# Minibinder mutations against an Ancylobacter transglycosylase

A surface that mixes charged side chains, exposed backbone and scattered nonpolar groups poses an awkward chemical problem: a binder has to cover the greasy parts without stripping water from polar groups it cannot then satisfy. The surface in this case belonged to a transglycosylase SLT domain-containing protein from Ancylobacter, possibly a single domain of it, and the binder was a helical miniprotein of 68 residues. All structures and binding effects described here were inferred by computation, and none was observed experimentally.

Target sequence: MHFPVTFIDLERLIPRMACHTLVLRTAFLTLLTVTSGANIASARQITESKSFEEDSGSKTSIVALVDREARANGVPIALARAVVRIESNWDPGVTGSAGEIGLMQIKHPTARGLGYQGSRKALYDPATNIKWGMRYLAGAYQLAAGDTCGTVMRYQGGHGATRMSNIARSYCSKARTIMASN

Starting binder: DSDEDARILLRALESPAVGFPPETTARYAETLLRLFRDDPDVDAPNVQRLLAFAEAAVADYERRRRRR

Backbone model:
Amino acid sequence: MHFPVTFIDLERLIPRMACHTLVLRTAFLTLLTVTSGANIASARQITESKSFEEDSGSKTSIVALVDREARANGVPIALARAVVRIESNWDPGVTGSAGEIGLMQIKHPTARGLGYQGSRKALYDPATNIKWGMRYLAGAYQLAAGDTCGTVMRYQGGHGATRMSNIARSYCSKARTIMASN
Amino acid sequence: DSDEDARILLRALESPAVGFPPETTARYAETLLRLFRDDPDVDAPNVQRLLAFAEAAVADYERRRRRR
């Protein structure tokens, strides 16, 4: 039973940085406590241990960001999650061959056309990527009048897309399958 | 601004609320290294912190993987 402190060693592993940053990640695996009367002094962890899904926390946190942005933009949560799964498989570091960036595989010029004023590099930030990717998906969703296949066709091929290419058809099939298994 | 970009990305990498599984963290760190290793502003404070953190994350994952 150990509390991994994975990043304590950062200072020692980076010789080219004279001044450094110590990052201490203090994730506690809390112990289950029993609320039987006489047992008081023990660490009472009635809140955090098992209810936090610590073994898979990363994806859970990103899913919450996706859900929140989907709601804010009027996109069905199941559709938003399916798009992220298809585009990056929840990996924020994916770079597409045509310059697509991160979780939602948005291109920098596309994000700029929506009002993004930041850099290409900053689009790899999960929150930034989801914000602008979701705005693009919301536009596609509205143009498709809420139709799933029409939405993903326009997300993949651009808001002006009018033809159901083989790529768009495959995308729609995957999206429907993912949405149905939720 | 590369220093601001690095500040944003470092916070994402460090945040407990956004923490990824180790394999995903390592892949993300590798992407961030590629984005900044030849940046003209490599001397900027947050760029240096990001490079250090990302290199350590990759190294830590490699050590864990070799034990398996």

In the starting model, the binder's first two helices lay against target K121, Y124, D125 and their neighbours, and reached the target loop carrying P92 and G93. Binder F20, in the turn between those helices, met target S58, I62 and P92. Each variant was compared with the parent sequence, meaning the best design up to that point.

## 1. L35→F + A56→V

Introduced into the binder, L35→F + A56→V gave a lower predicted affinity. Binder L35, in the second helix, rested against target K121 and Y124 and made a backbone hydrogen bond with K121. Phenylalanine kept these interactions, although the pose moved. Position 56, in the third helix, had no lasting contact with the target as alanine or valine. The contacts did not explain the loss, and the starting design remained the parent sequence.

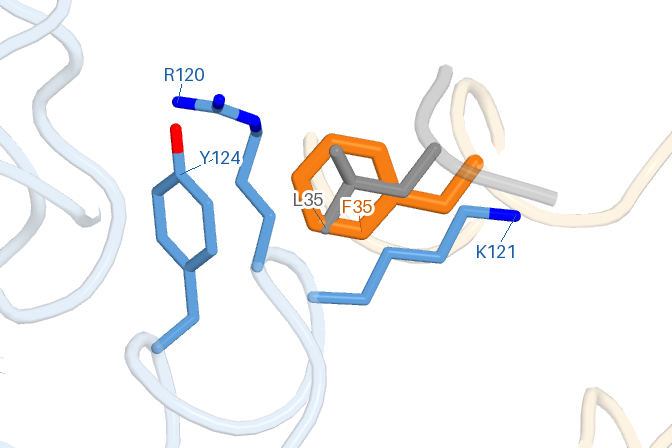
L35→F beside target R120, K121 and Y124, with the old side chain in gray, the new one in orange and target residues in blue. Here and below, any dashes link polar atoms that lie close in one sampled model; the text follows the consensus of the predictions, so the two can differ.

## 2. F20→R + R49→Y

Following F20→R + R49→Y, the complex was predicted to be far less stable, and the binder could not be placed reliably. The ring of binder F20 had lain against target S58, I62 and P92. Arginine probably suited this largely nonpolar patch poorly, since its charge is costly to bury. Binder R49, in the third helix, had been away from the interface, but its replacement may also have contributed. Both mutations were dropped.

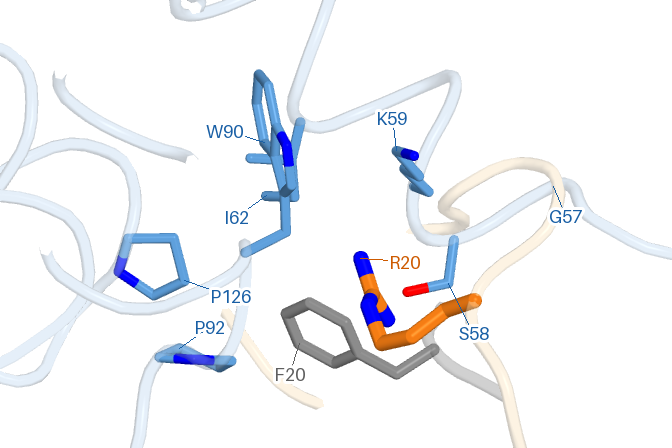
F20→R overlaid on the parent pose, near target S58, K59, I62 and P92.

## 3. E14→F

Modelled with the target, the E14→F variant appeared to be a much weaker binder, with no dependable pose. Binder E14, in the first helix, had made no persistent target contact, so no lost interaction accounted for the result. Exchanging a charged, helix-friendly residue for a large aromatic one may have disturbed the helix or its approach to the target. Glutamate was retained.

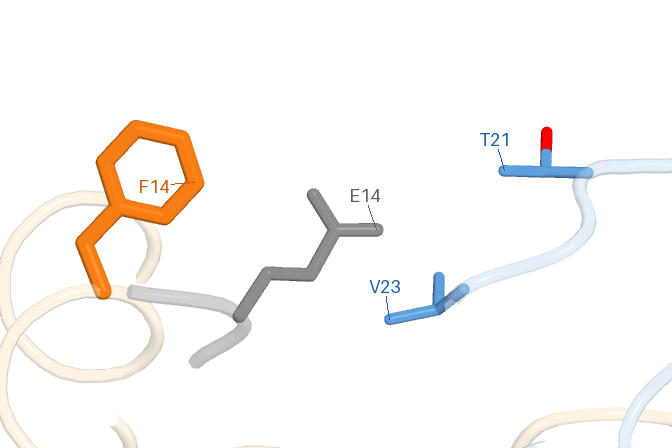
E14→F overlaid on the parent pose, with target T21 and V23.

## 4. Y28→F + A52→L

The verdict on Y28→F + A52→L was far poorer predicted binding, without a trustworthy arrangement of the complex. Binder Y28, in the second helix, had covered target P92, G93 and Y124 while hydrogen bonding to the backbone of Y124. Phenylalanine preserves the ring but lacks the hydroxyl needed for that bond, a plausible cause of the loss. Added bulk at position 52, in the third helix and off the interface, was another. Neither mutation was kept.

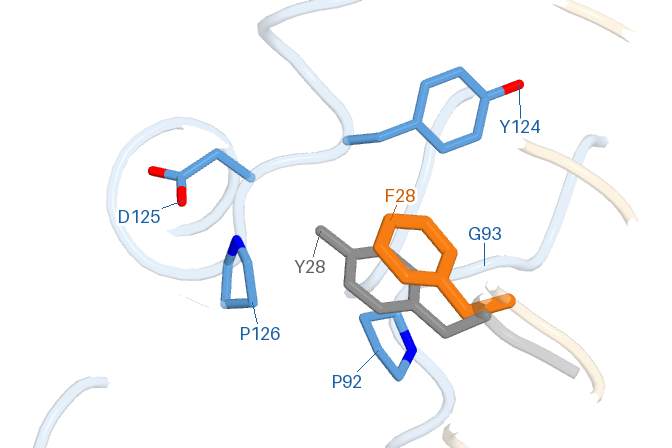
Y28→F overlaid on the parent pose, among target P92, G93, Y124, D125 and P126.

## 5. L35→E

Placing L35→E in the binder sharply reduced the computed affinity and left the pose unresolved. A glutamate near target K121 might seem to offer a salt bridge, but the leucine had been lying against that lysine and the ring of target Y124, and binder D39 already paired with the charge. The position most likely served as a nonpolar cover, a role a carboxylate fills badly. Leucine stayed.

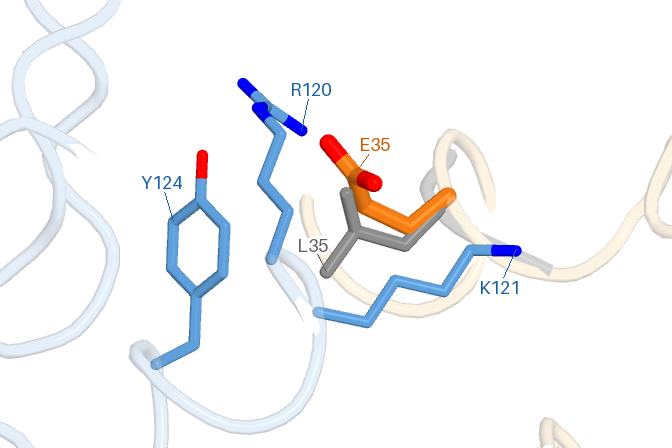
L35→E overlaid on the parent pose, beside target R120, K121 and Y124.

## 6. R27→K + A56→M

With R27→K + A56→M, the modelled complex became less stable. Position 27, in the binder's second helix, only grazed target D91 as either arginine or lysine, and M56 made no sustained contact. The pose shifted, but the contacts offered no clear reason for the decline. As in variant 1, a larger residue at 56 accompanied a loss, suggesting limited room within the binder, though neither variant isolated it. The parent sequence was unchanged.

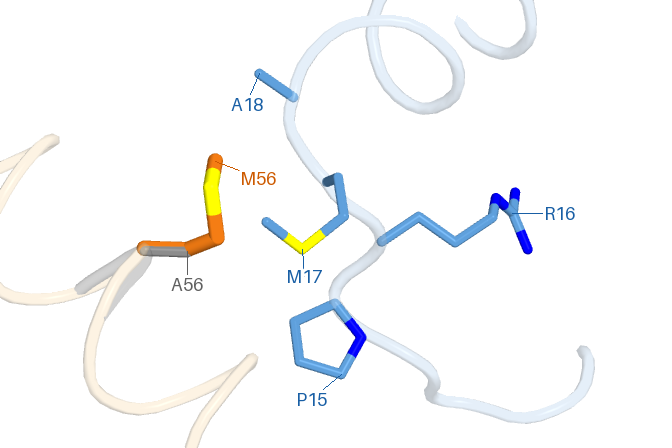
A56→M with the earlier binder overlaid on the new pose, showing target P15, R16, M17 and A18.

## 7. I8→K

In its modelled complex, the I8→K variant was seemingly a stronger binder. Binder I8, in the first helix, had pressed a purely nonpolar side chain against the acidic target D125. Lysine kept that contact and was plausibly a more compatible neighbour, although no salt bridge appeared. The pose adjusted, and binder D5 no longer leaned on target K121. This variant became the parent sequence.

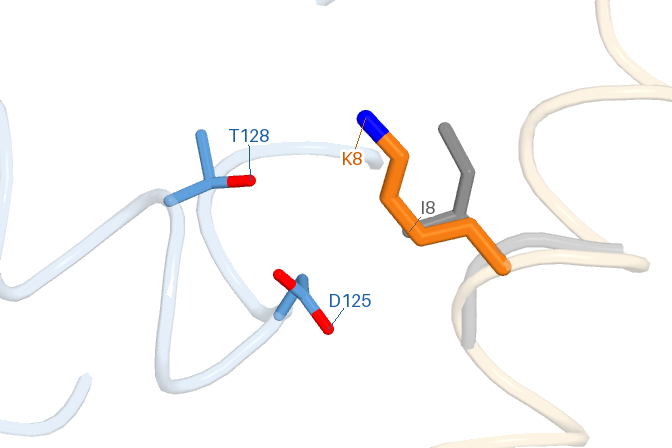
I8→K with the earlier binder overlaid on the new pose, next to target D125 and T128.

## 8. K8→T + P16→V

The net result of K8→T + P16→V was improved predicted binding. Binder T8 still touched target D125, so a positive charge was not essential there. Near the end of the first helix, P16 had made no regular contact, whereas V16 brushed target G57 and P92.

The surrounding interface rearranged. Binder S15 settled against target G57, and binder F20 lay against target S58 and K59 while leaving P92. Binder V18 lost its contact with target I62. Removing proline restores a backbone NH and loosens local geometry, which may have allowed this refitting, but the two mutations could not be credited separately. Both were carried into the new parent sequence.

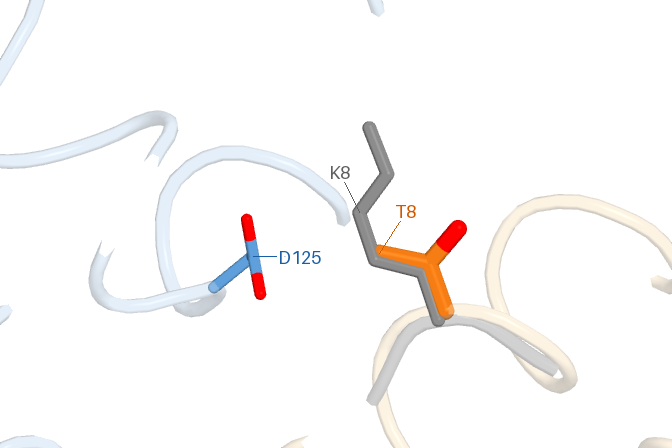
K8→T with the earlier binder overlaid on the new pose, against target D125.

## 9. Y28→I + R64→E

Once Y28→I + R64→E was introduced, expected affinity fell steeply and no reliable pose emerged. Isoleucine could supply neither the flat ring that binder Y28 had set against target P92 and G93 nor its hydrogen bond to the target Y124 backbone. Binder R64, in the third helix, had only skimmed target T6. Together with variant 4, this pointed to the tyrosine and its hydroxyl, although each variant carried a second mutation. The pair was discarded.

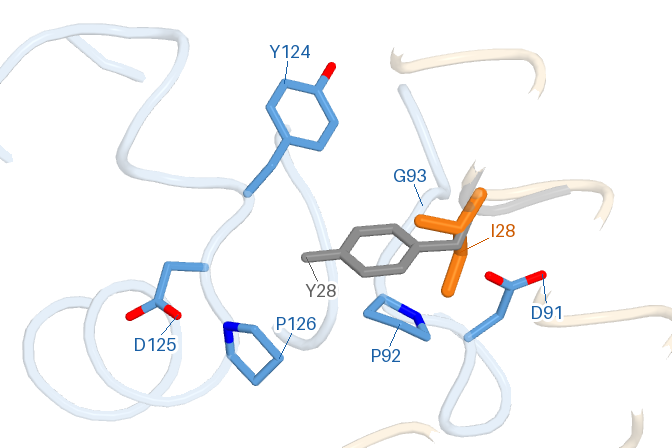
Y28→I overlaid on the parent pose, near target D91, P92, G93 and Y124.

## 10. F53→L + D60→E

After F53→L + D60→E, the complex was computed to be about equally stable. Both positions lay in the binder's third helix and had no enduring target contact before or after, and both exchanges preserved their general chemistry. A shift in pose brought binder V16 and F20 against target P92, without any evident benefit. The parent sequence was kept.

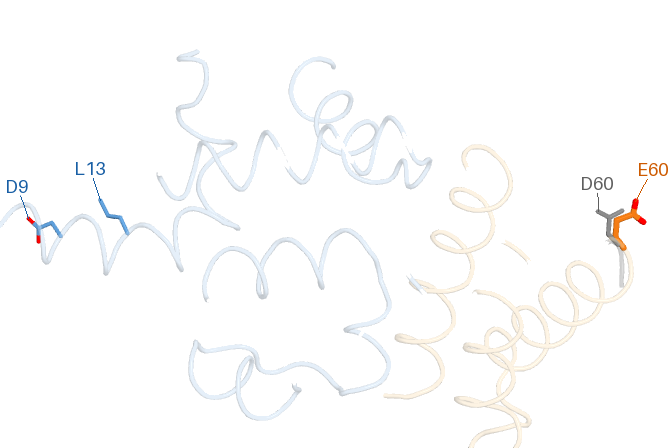
D60→E shown with target D9 and L13.

## 11. P22→S

The P22→S variant, modelled on the target, seemed little different as a binder. Binder P22, at the start of the second helix, had made a glancing contact with target T6, which disappeared with serine as the pose moved. That contact was apparently dispensable, and both residues are comfortable at the beginning of a helix. The mutation was not adopted.

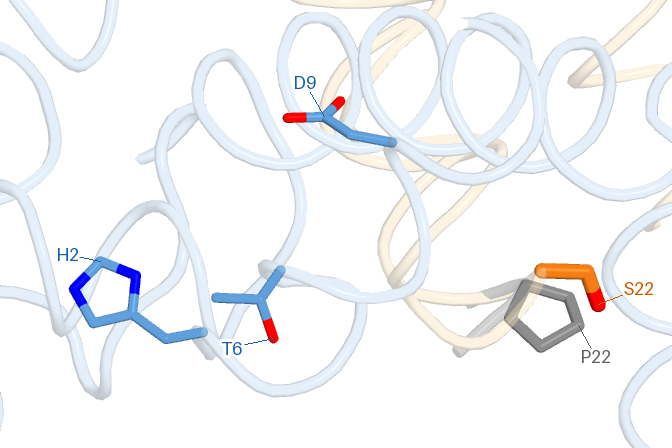
P22→S shown with target H2, T6 and D9.

## 12. A17→F + G19→L

For A17→F + G19→L, the bottom line was much poorer predicted binding. At the end of the binder's first helix, A17 had lightly touched target L10, and G19 had done the same with target S58 and K59. In the shifted pose, F17 reached target L22 and R25, while L19 lay against target S58 and hydrogen bonded to it through the backbone. Binder S15, however, lost target G57.

The added contacts thus brought no net gain. Bulky residues may have displaced the helix end, or the turn may have needed the flexibility of glycine. Both small residues were retained.

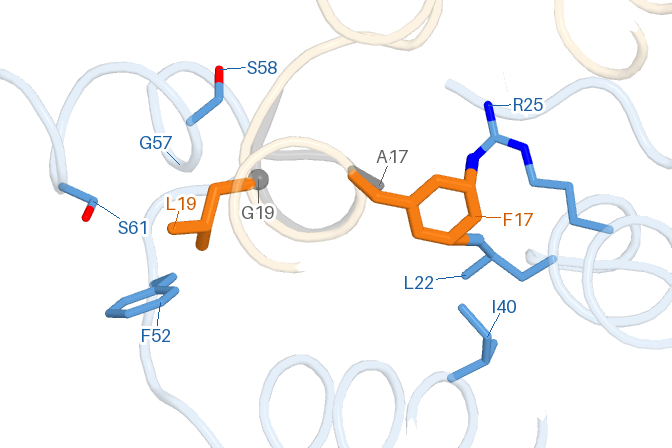
A17→F + G19→L with the earlier binder overlaid on the new pose, near target L22, R25, G57 and S58.

## 13. L9→I + E14→I

Built into the binder, L9→I + E14→I severely compromised predicted affinity, and the docking became uncertain. Binder L9 had reached from the first helix to target K121, Y124 and D125, while binder E14 had only fleetingly met target M17. Isoleucine branches closer to the backbone than leucine and may not have fitted the same space. The loss also echoed variant 3, where E14 likewise became hydrophobic. Neither mutation went forward.

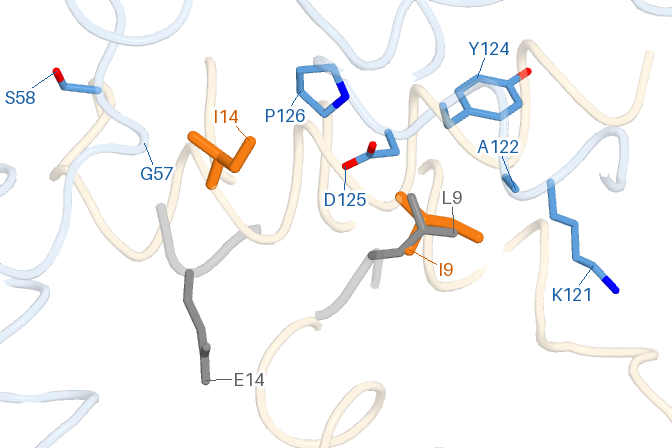
L9→I + E14→I overlaid on the parent pose, with target G57, S58, K121, Y124 and D125.

## 14. L9→I + P21→M

Following L9→I + P21→M, the predicted complex was less stable. Binder I9 kept target D125 but lost K121 and Y124, supporting the idea that leucine's shape mattered. Position 21, in the turn, stayed clear of the target with either residue, though removing proline may have altered that turn.

In the displaced pose, binder L13 and S15 formed backbone hydrogen bonds with target K59 and T60 respectively, and binder V16 met target L65. These apparently failed to compensate, as binder S15 also left target G57 and binder F20 left target S58 and K59. The parent sequence stood.

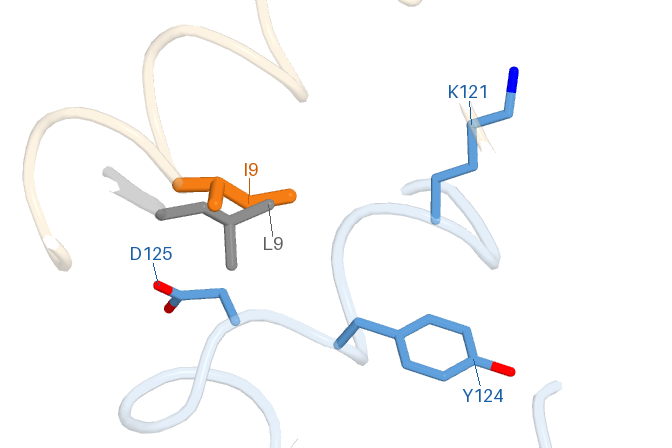
L9→I beside target K121, Y124 and D125.

## 15. D39→Y

Modelled against the target, the D39→Y variant looked a far weaker binder and found no credible pose. Binder D39, in the loop after the second helix, had formed a salt bridge with target K121. Tyrosine cannot provide that negative charge, and as this was the only mutation, the lost ion pair was the simplest explanation. Aspartate was kept.

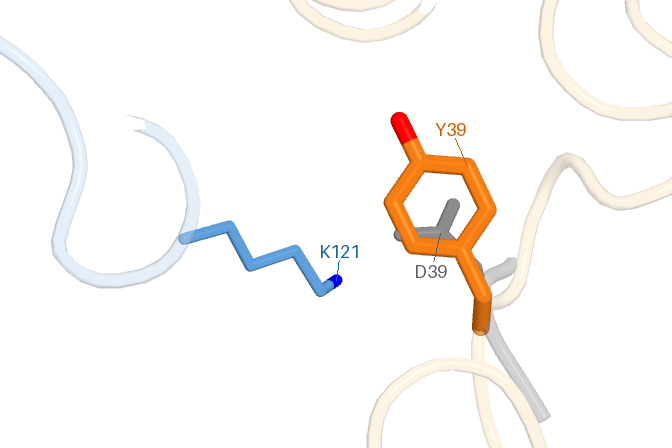
D39→Y overlaid on the parent pose, next to target K121.

## The best design and what the target favored

Variant 8 was the best overall, differing from the start by I8→T + P16→V. Its predicted binding was far better than that of the starting design, and its interface was modelled with confidence.

Final binder: DSDEDARTLLRALESVAVGFPPETTARYAETLLRLFRDDPDVDAPNVQRLLAFAEAAVADYERRRRRR

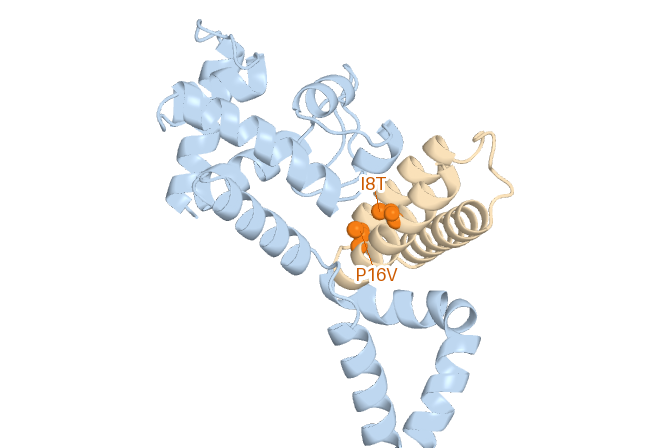
The final complex, with the target in pale blue, the binder in pale orange and the side chains of I8→T + P16→V as orange spheres.

The predictions favored a binder that surrounded target K121 and Y124 with nonpolar side chains while pairing the lysine's charge. Binder L9, L35 and F36 provided the cover, and D39 the salt bridge. Binder Y28 and T31 tied the second helix to the backbone of target Y124 and G93 respectively, and F20 covered target S58, K59 and I62. The final model also included a hydrogen bond from binder D5 to target S119 and a salt bridge from binder R27 to target D91, neither tested in isolation.

Beside target D125, the models preferred a polar residue at binder position 8, with lysine an improvement on its own and threonine in combination with V16. They favored keeping leucine at 9 and 35, an aromatic ring at 20, tyrosine at 28 and an acid at 39. The clearest things to avoid were a negative charge at 35, loss of the charge at 39 and a hydrophobic residue at 14. Evidence from paired mutations also argued against isoleucine at 9 and extra bulk at 17, 19, 52 or 56.